Replacing residues in a nanobody against a Paenibacillus ABM domain-containing protein

The target, an ABM domain-containing protein from Paenibacillus: MFVKMYIYHVNLTRIAEYEKIMERADKLYKRYVNYELFYMESEEDPGKFIEVQTYASEELYEIGHKLINKDPEFMDLYQSFEAVLAPHNKEIHEETLRDH

The starting nanobody: QVQLVESGGGLVQAGGSLRLACIASGRTSSLYATAWFRQAPGKEREFVAAIRRSDGSTYYGESVKGRFTISRDNAKNTVYLQMNRLKPEDTAVYFCAARLFDFRYQDDEDDYVFWGQGTQVTVSS

The predicted pose of the binder on its target:
Amino acid sequence: MFVKMYIYHVNLTRIAEYEKIMERADKLYKRYVNYELFYMESEEDPGKFIEVQTYASEELYEIGHKLINKDPEFMDLYQSFEAVLAPHNKEIHEETLRDH
Amino acid sequence: QVQLVESGGGLVQAGGSLRLACIASGRTSSLYATAWFRQAPGKEREFVAAIRRSDGSTYYGESVKGRFTISRDNAKNTVYLQMNRLKPEDTAVYFCAARLFDFRYQDDEDDYVFWGQGTQVTVSS
């Protein structure tokens, strides 16, 4: 199993927009790759989200992302995602996780 | 929106050195790799070098290995290409490119979604 984890802060006034963006992104991804997505907001740090994407393998992740990378809808979604991040903390922390 | 601007190109004698810079603006914290490609007249675009954001790993095309060094300055959002011992065969337009996803192989130009307009490097004999 190949897992991507992302940690970022969403602008508290734009969480509804963020949820729509995530729904559209999930639909786009599923056109190209069989994966699972979930995301959760921290109770201790409002606006902090943890996003997890799981893939059966690193190869499937890469094959899917090469196709997503060429879809013009992805660039629009990417720009929309950047726009809803917290104005004072636009950092995205990424970790790649593997099974043991 | 990410925009990439190259600088540092020019005319240099064989055996000389040049340092190219790729200055990124916009949301650069989401770029997973930055690379240099080059294209000589009448030839296909060729991979030169790349640097990954996640671990700073560097990769080089065989024709430049040992002569060129890629590095980055995160404070300036700039990736550099130091080109030493230049040969006439290094004459080309050099393009900076960046990608959004973390892929294992760095040399597939189709993986790069942001491109600069290029800077000319001319190496005279």

The site is mostly helical. One stretch of the target presents E58, Y61, E62, H65, K66 and N69, another presents F74, M75, Y78 and E82, and nearby strands add K4, Y6 and E94. The nanobody meets this surface mainly through its CDR3 loop, with help from CDR1. Numbering runs sequentially along each chain, without an antibody scheme. All structures and outcomes here are model predictions, and none has been checked by experiment.

Each candidate carries one replacement and is compared with the best design so far, initially the starting nanobody.

1. What does F101H do in CDR3? Result: The candidate is a far poorer predicted binder. The binder's F101 lies against the target's H65, I68, N69 and F74, whereas with histidine the complex cannot be modelled with confidence. A smaller, more polar ring probably suits this partly hydrophobic patch badly.

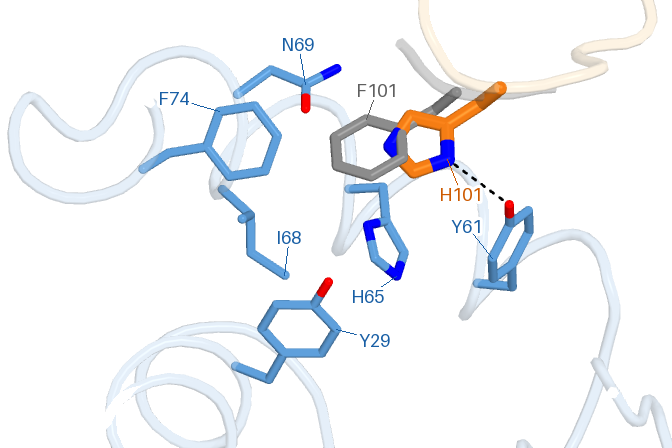
F101H beside the target's H65, I68, N69 and F74, with the old side chain in gray, the new one in orange and target residues in blue. Here and below, any dashes link polar atoms that lie close in one sampled model; a bond that most other predictions lack is treated as absent in the text.

2. How does D110Q, further along CDR3, fare? Result: It scores level with the starting design. Aspartate and glutamine both only graze the target's N69 and K70, so the lost charge seems to have been doing little. D110 stays.

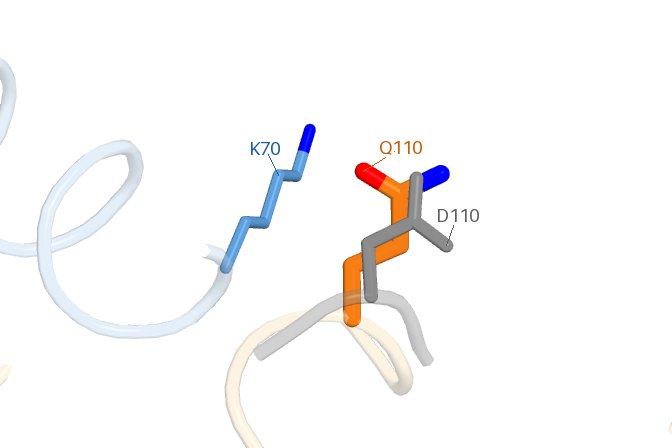
D110Q with the target's K70.

3. And the same replacement next door, D111Q? Result: Predicted affinity is much lower. The binder's D111 forms a salt bridge with the target's K66 and a backbone hydrogen bond with N69. Glutamine yields no reliable model of the complex. It cannot form that salt bridge and may offer nothing in exchange, though one replacement cannot establish that the charge is required.

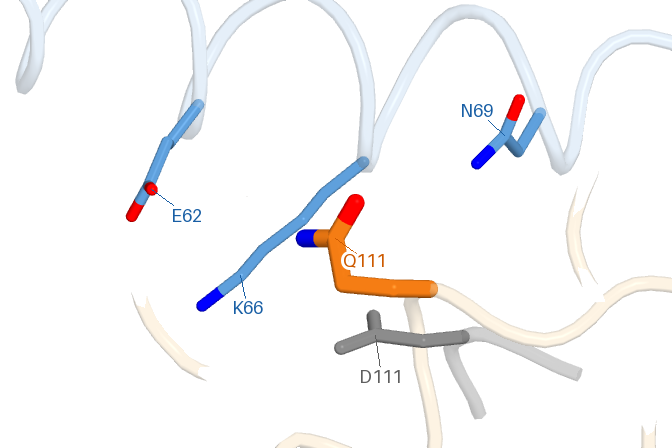
D111Q with the target's E62, K66 and N69.

4. What follows from R104N in CDR3? Result: This replacement is expected to hurt badly. The binder's R104 rests on the target's E58 and E62, making both a salt bridge and a backbone hydrogen bond with E62. With asparagine, the nanobody's placement becomes uncertain. A short, neutral side chain presumably lacks the reach and charge that suit this acidic pair.

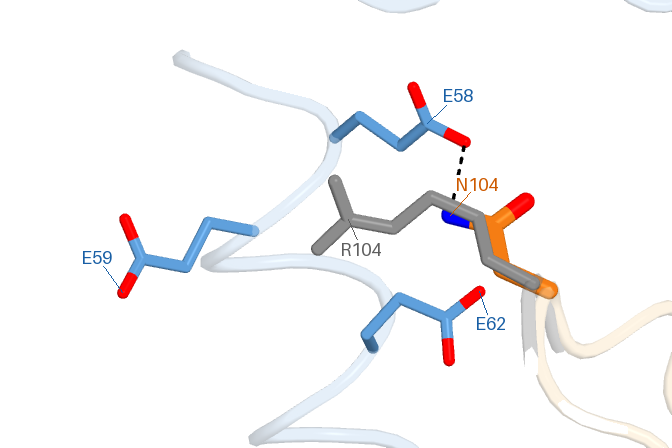
R104N with the target's E58, E59 and E62.

5. How does F101Y compare with the original phenylalanine? Result: It scores far below the starting design. Tyrosine adds only a hydroxyl to the ring that contacts the target's H65, I68, N69 and F74, yet no dependable binding arrangement emerges. Taken with histidine, this suggests a spot that is intolerant of polar atoms on the ring. F101 stays.

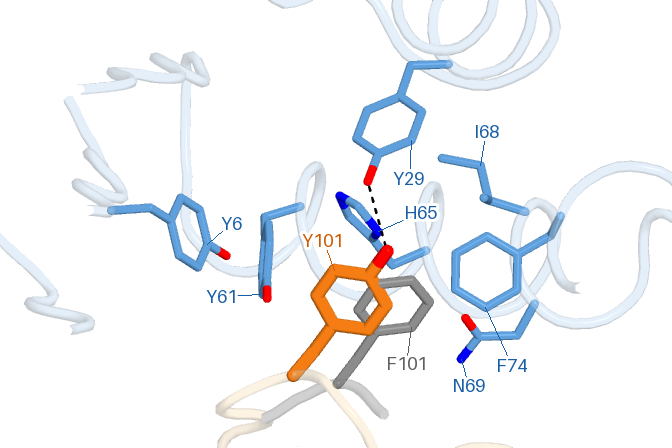
F101Y among the target's Y6, H65, I68, N69 and F74.

6. What happens with D111L? Result: The candidate is a better predicted binder and becomes the best design so far. Leucine gives up the salt bridge with the target's K66 and the backbone hydrogen bond with N69, and instead leans against K66, whose long hydrocarbon stem can serve as a nonpolar partner.

The rest of the loop adjusts too. The binder's F101 trades the target's I68 and N69 for Y6, and its F103 reaches the target's Y61. The binder's D102 loses its salt bridge with the target's K4 but gains a backbone hydrogen bond with E94. The benefit may come from this resettling as well as from leucine itself.

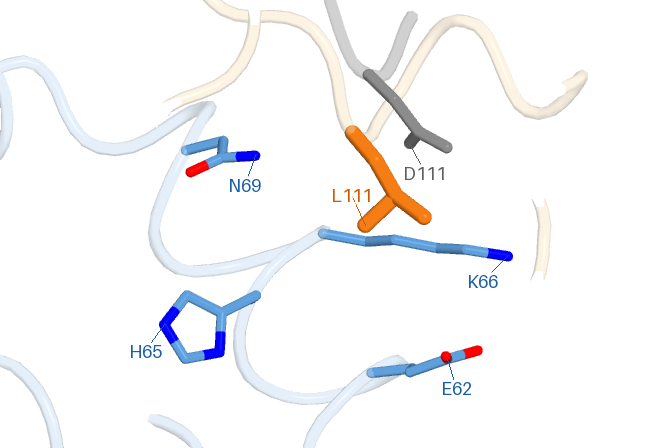
D111L with the target's H65, K66 and N69.

7. With leucine in place, what is the effect of L111G? Result: Predicted affinity falls far below that of the best design so far, and no trustworthy complex is found. Glycine has no side chain to lay against the target's K66, and it makes the backbone more flexible. Leucine's advantage therefore seems to involve more than removing the aspartate.

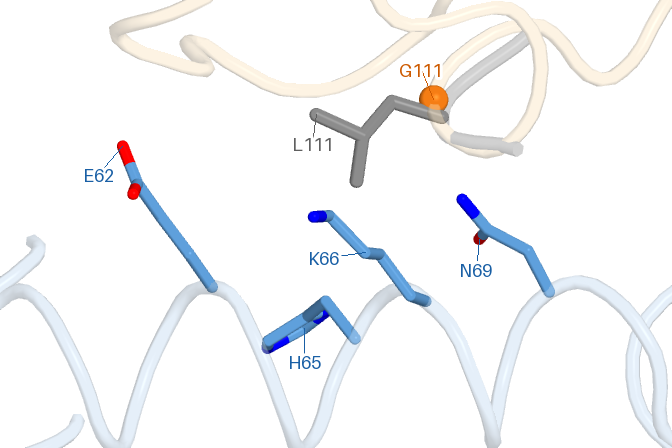
L111G with the target's H65, K66 and N69.

8. Turning to CDR1, what does S30R bring? Result: It is expected to hurt. The binder's S30 hydrogen-bonds to the target's E82. Arginine loses that bond, extends over the target's Y78 and I92, and forms a salt bridge with E94. The new contacts look attractive, but an exposed ion pair may not repay the cost of ordering a long side chain and losing a compact hydrogen bond.

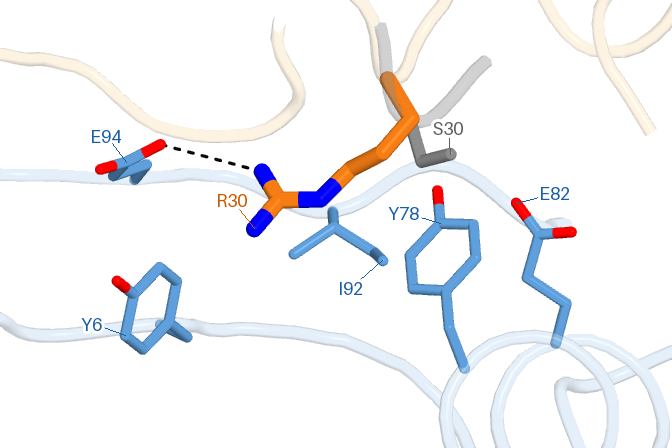
S30R with the target's Y78, E82, I92 and E94.

9. Back in CDR3, what about L100F? Result: This is a much poorer predicted binder. The binder's L100 nestles against the target's F74 and Y78, while the phenylalanine version cannot be placed confidently. Aromatic neighbours do not necessarily call for another ring, and leucine's branched shape may fit them better than a flat, rigid group.

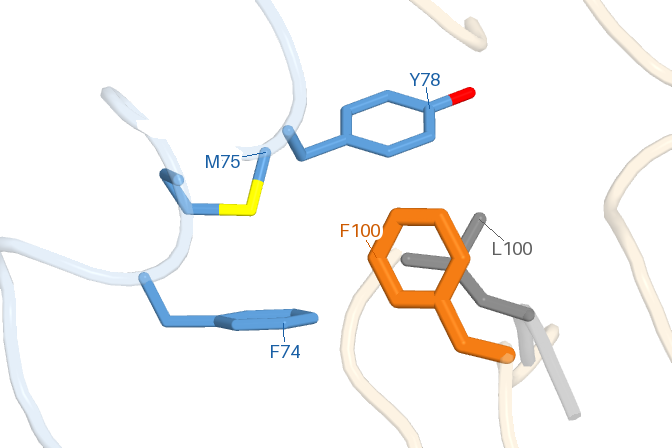
L100F with the target's F74, M75 and Y78.

10. How does F103Y affect the design? Result: Predicted affinity is higher, and the replacement is carried forward alongside D111L. Tyrosine keeps the ring's contacts with the target's Y61, E62 and H65 and adds a hydrogen bond to H65. The binder's F101 also reaches the target's Y78, and its L111 reaches H65. The same added hydroxyl that fares badly at position 101 probably helps here because it finds a partner without disturbing the packing.

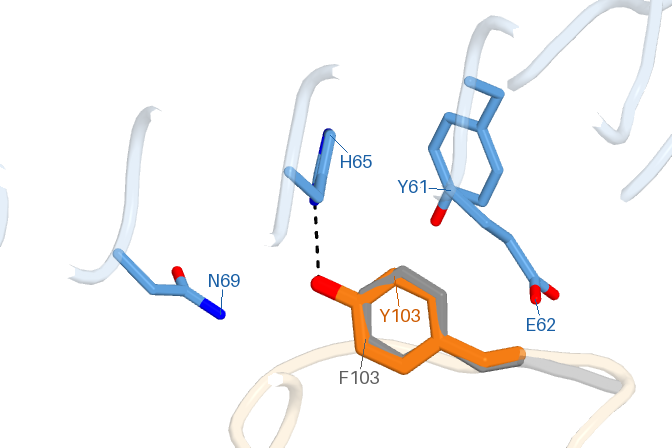
F103Y with the target's Y61, E62 and H65.

11. What comes of D102Y, one position earlier? Result: Predicted affinity is essentially unchanged, so D102 stays. Both residues make backbone hydrogen bonds with the target's Y61 and E94. Tyrosine adds a hydrogen bond to the target's E58 and touches T96, with no net benefit. The backbone may matter more than the side chain at this position.

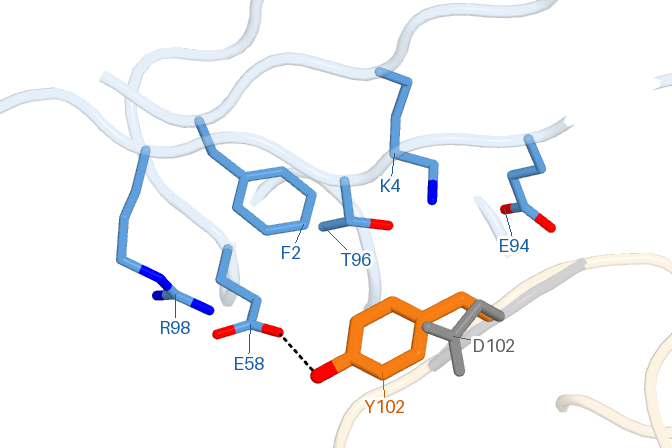
D102Y with the target's E58, E94 and T96.

12. What does Y105T do in CDR3? Result: It scores far above the best design so far and takes its place, with D111L+F103Y retained. The binder's Y105 only brushes the target's E62, whereas threonine hydrogen-bonds to it through both side chain and backbone. A short side chain with its hydroxyl near the main chain plausibly lets the loop hold this glutamate closely. The gain comes even though the binder's R27 loses a salt bridge with the target's E82 and its L111 leaves H65.

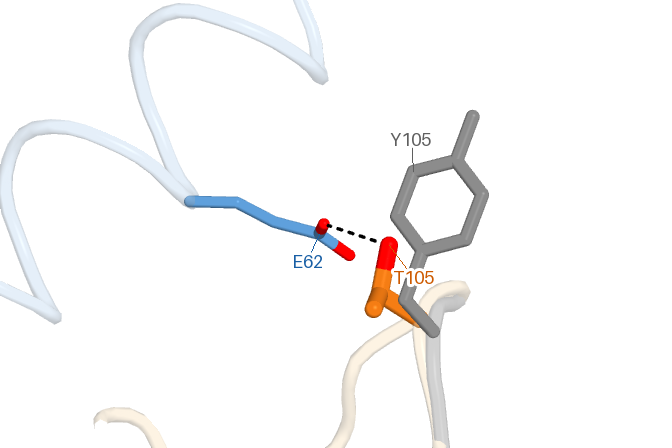
Y105T with the target's E62.

13. How does Y112F in CDR3 fare? Result: It is expected neither to help nor to hurt, and is not kept. The binder's Y112 has no persistent contact with the target, and phenylalanine only skims the target's N69. Although the binder's R27 regains its salt bridge with the target's E82, removing this peripheral hydroxyl appears to matter little.

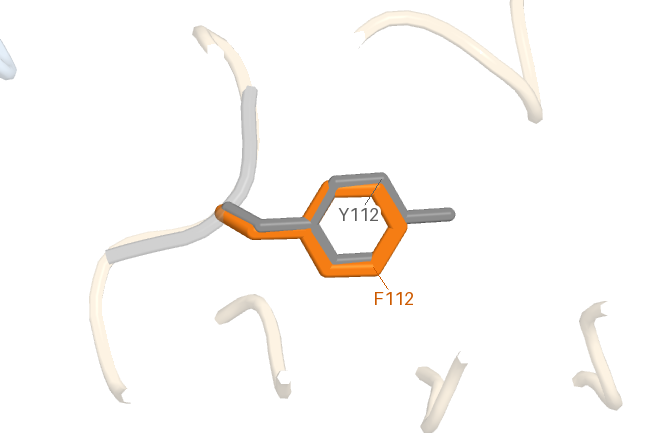
Y112F, with no target residue near enough to be drawn.

14. What is the effect of D108Y in the same loop? Result: The candidate is a poorer predicted binder. The binder's D108 both touches the target's K66 and forms a salt bridge with it, while tyrosine keeps only the touch. Losing the charge pair is the likely cost. Renewed contacts of the binder's R27 with the target's E82, and of its L111 with H65, do not compensate.

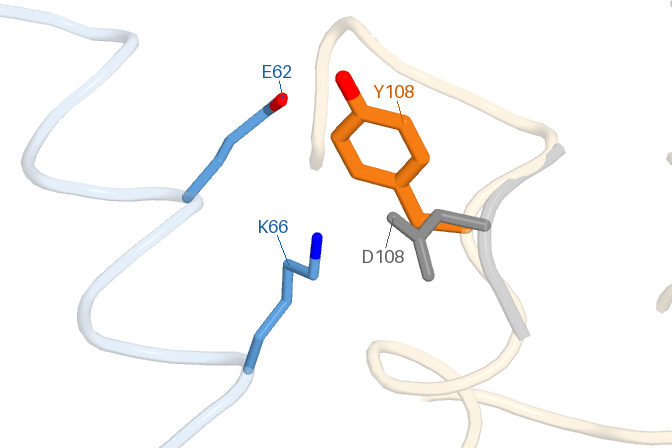
D108Y with the target's E62 and K66.

15. What happens with R104K? Result: It scores about even with the best design so far, which keeps arginine. By now the binder's R104 makes its salt bridge with the target's E58. Lysine lacks that bridge but still lies against E58 and keeps the backbone hydrogen bond with E62. Set beside asparagine, this suggests that a long, positive side chain matters more than one particular ion pair.

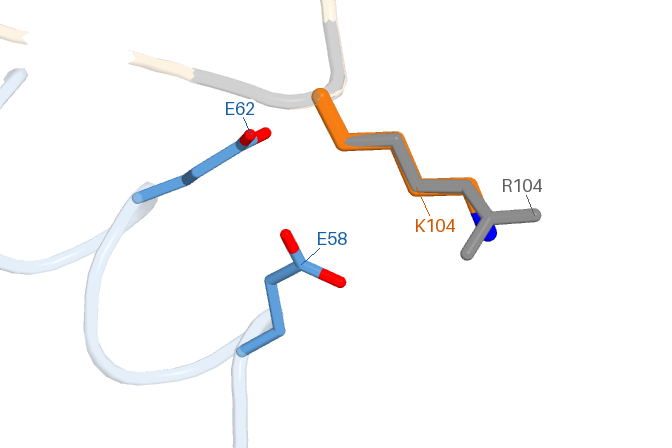
R104K with the target's E58 and E62.

16. How does L100W compare with leucine? Result: Predicted affinity is lower. Tryptophan retains the contacts with the target's F74 and Y78 and spreads onto M75, but the binder's V113 loses its own contact with M75. The large ring may simply displace a neighbour instead of improving the fit.

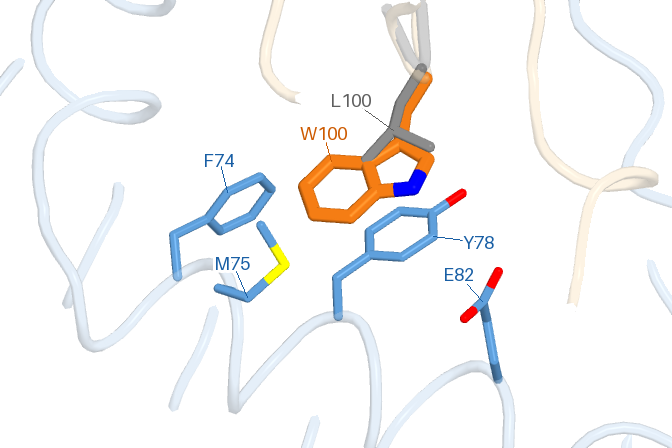
L100W with the target's F74, M75 and Y78.

17. And L100Y? Result: This replacement is expected to hurt. Tyrosine also adds the target's M75 to F74 and Y78. Elsewhere the binder's Q1 settles against the target's Q79, while its R27 and D108 lose packing against K90 and K66, respectively. All three aromatics trail leucine, which points to a preference for aliphatic shape. The contacts do not explain why phenylalanine, the smallest, fares worst.

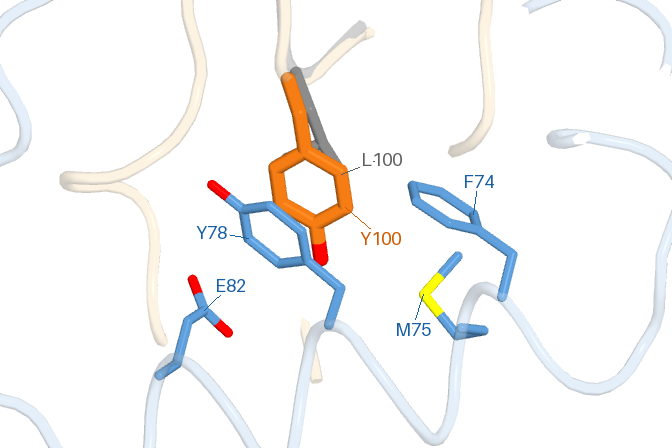
L100Y with the target's F74, M75 and Y78.

18. What follows from L111K? Result: The candidate scores far below the best design so far. Lysine keeps leucine's contact with the target's K66 and adds packing and a salt bridge with E62, while the binder's D108 loses its packing against K66. A positive charge beside the target's own lysine may cost more than the new bridge returns.

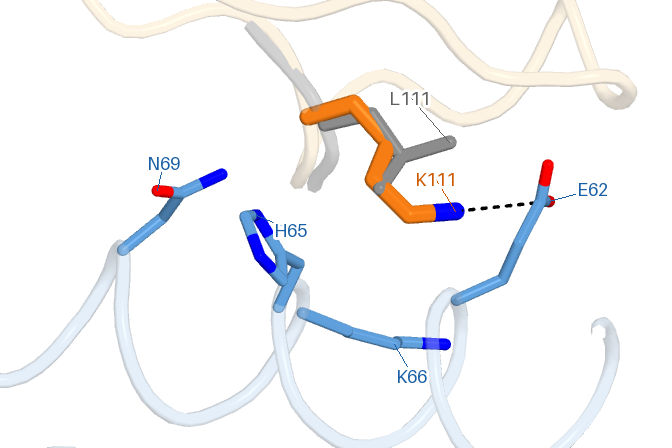
L111K with the target's E62 and K66.

19. What does D110L do? Result: Predicted affinity stays about the same, and the replacement is not kept. In the current design the binder's D110 lies against the target's K66 and K70, with a salt bridge to K70 and a backbone hydrogen bond with N69. Leucine preserves all but the salt bridge. As with glutamine earlier, the negative charge appears dispensable.

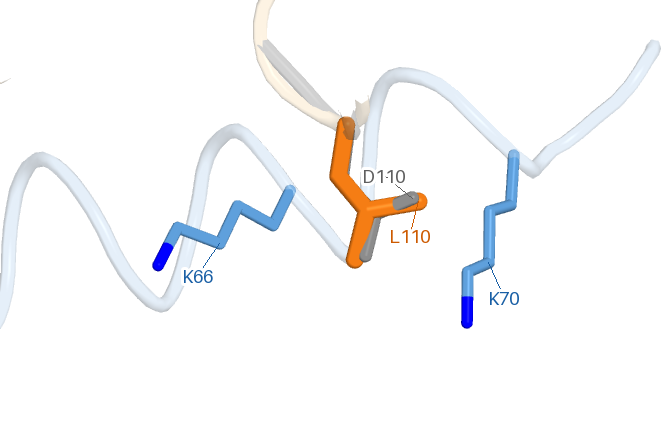
D110L with the target's K66 and K70.

The best design overall carries F103Y+Y105T+D111L. It is a far better predicted binder than the starting nanobody, and its interface is modelled with confidence.

Its sequence: QVQLVESGGGLVQAGGSLRLACIASGRTSSLYATAWFRQAPGKEREFVAAIRRSDGSTYYGESVKGRFTISRDNAKNTVYLQMNRLKPEDTAVYFCAARLFDYRTQDDEDLYVFWGQGTQVTVSS

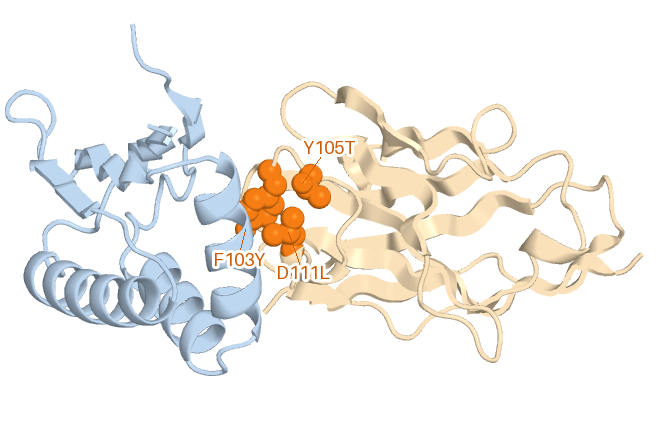
The whole final complex, with the target in pale blue, the binder in pale orange and the side chains that differ from the start as orange spheres.

What does this target want from a binder? The predictions favor a CDR3 that combines a nonpolar centre with well-placed polar groups. On the hydrophobic patch around the target's F74 and Y78, they favor leucine at binder position 100 and phenylalanine at 101. Along the target's E58, E62 and H65, they favor tyrosine at binder position 103, a long positive side chain at 104 and threonine at 105, which gives the largest single gain. Around the target's K66, they favor aspartate at binder position 108 for charge pairing and leucine at 111 for packing. In CDR1, serine at 30 suits the target's E82, while binder positions 102, 110 and 112 tolerate the replacements tried.

The predictions disfavor aromatics at binder position 100, polar rings at 101, a short neutral residue at 104, tyrosine at 108, arginine at 30, and glutamine, glycine or lysine at 111. An added salt bridge or a broader contact is not enough by itself: the side chains predicted to help appear to fit their local partners while leaving the rest of the loop well seated.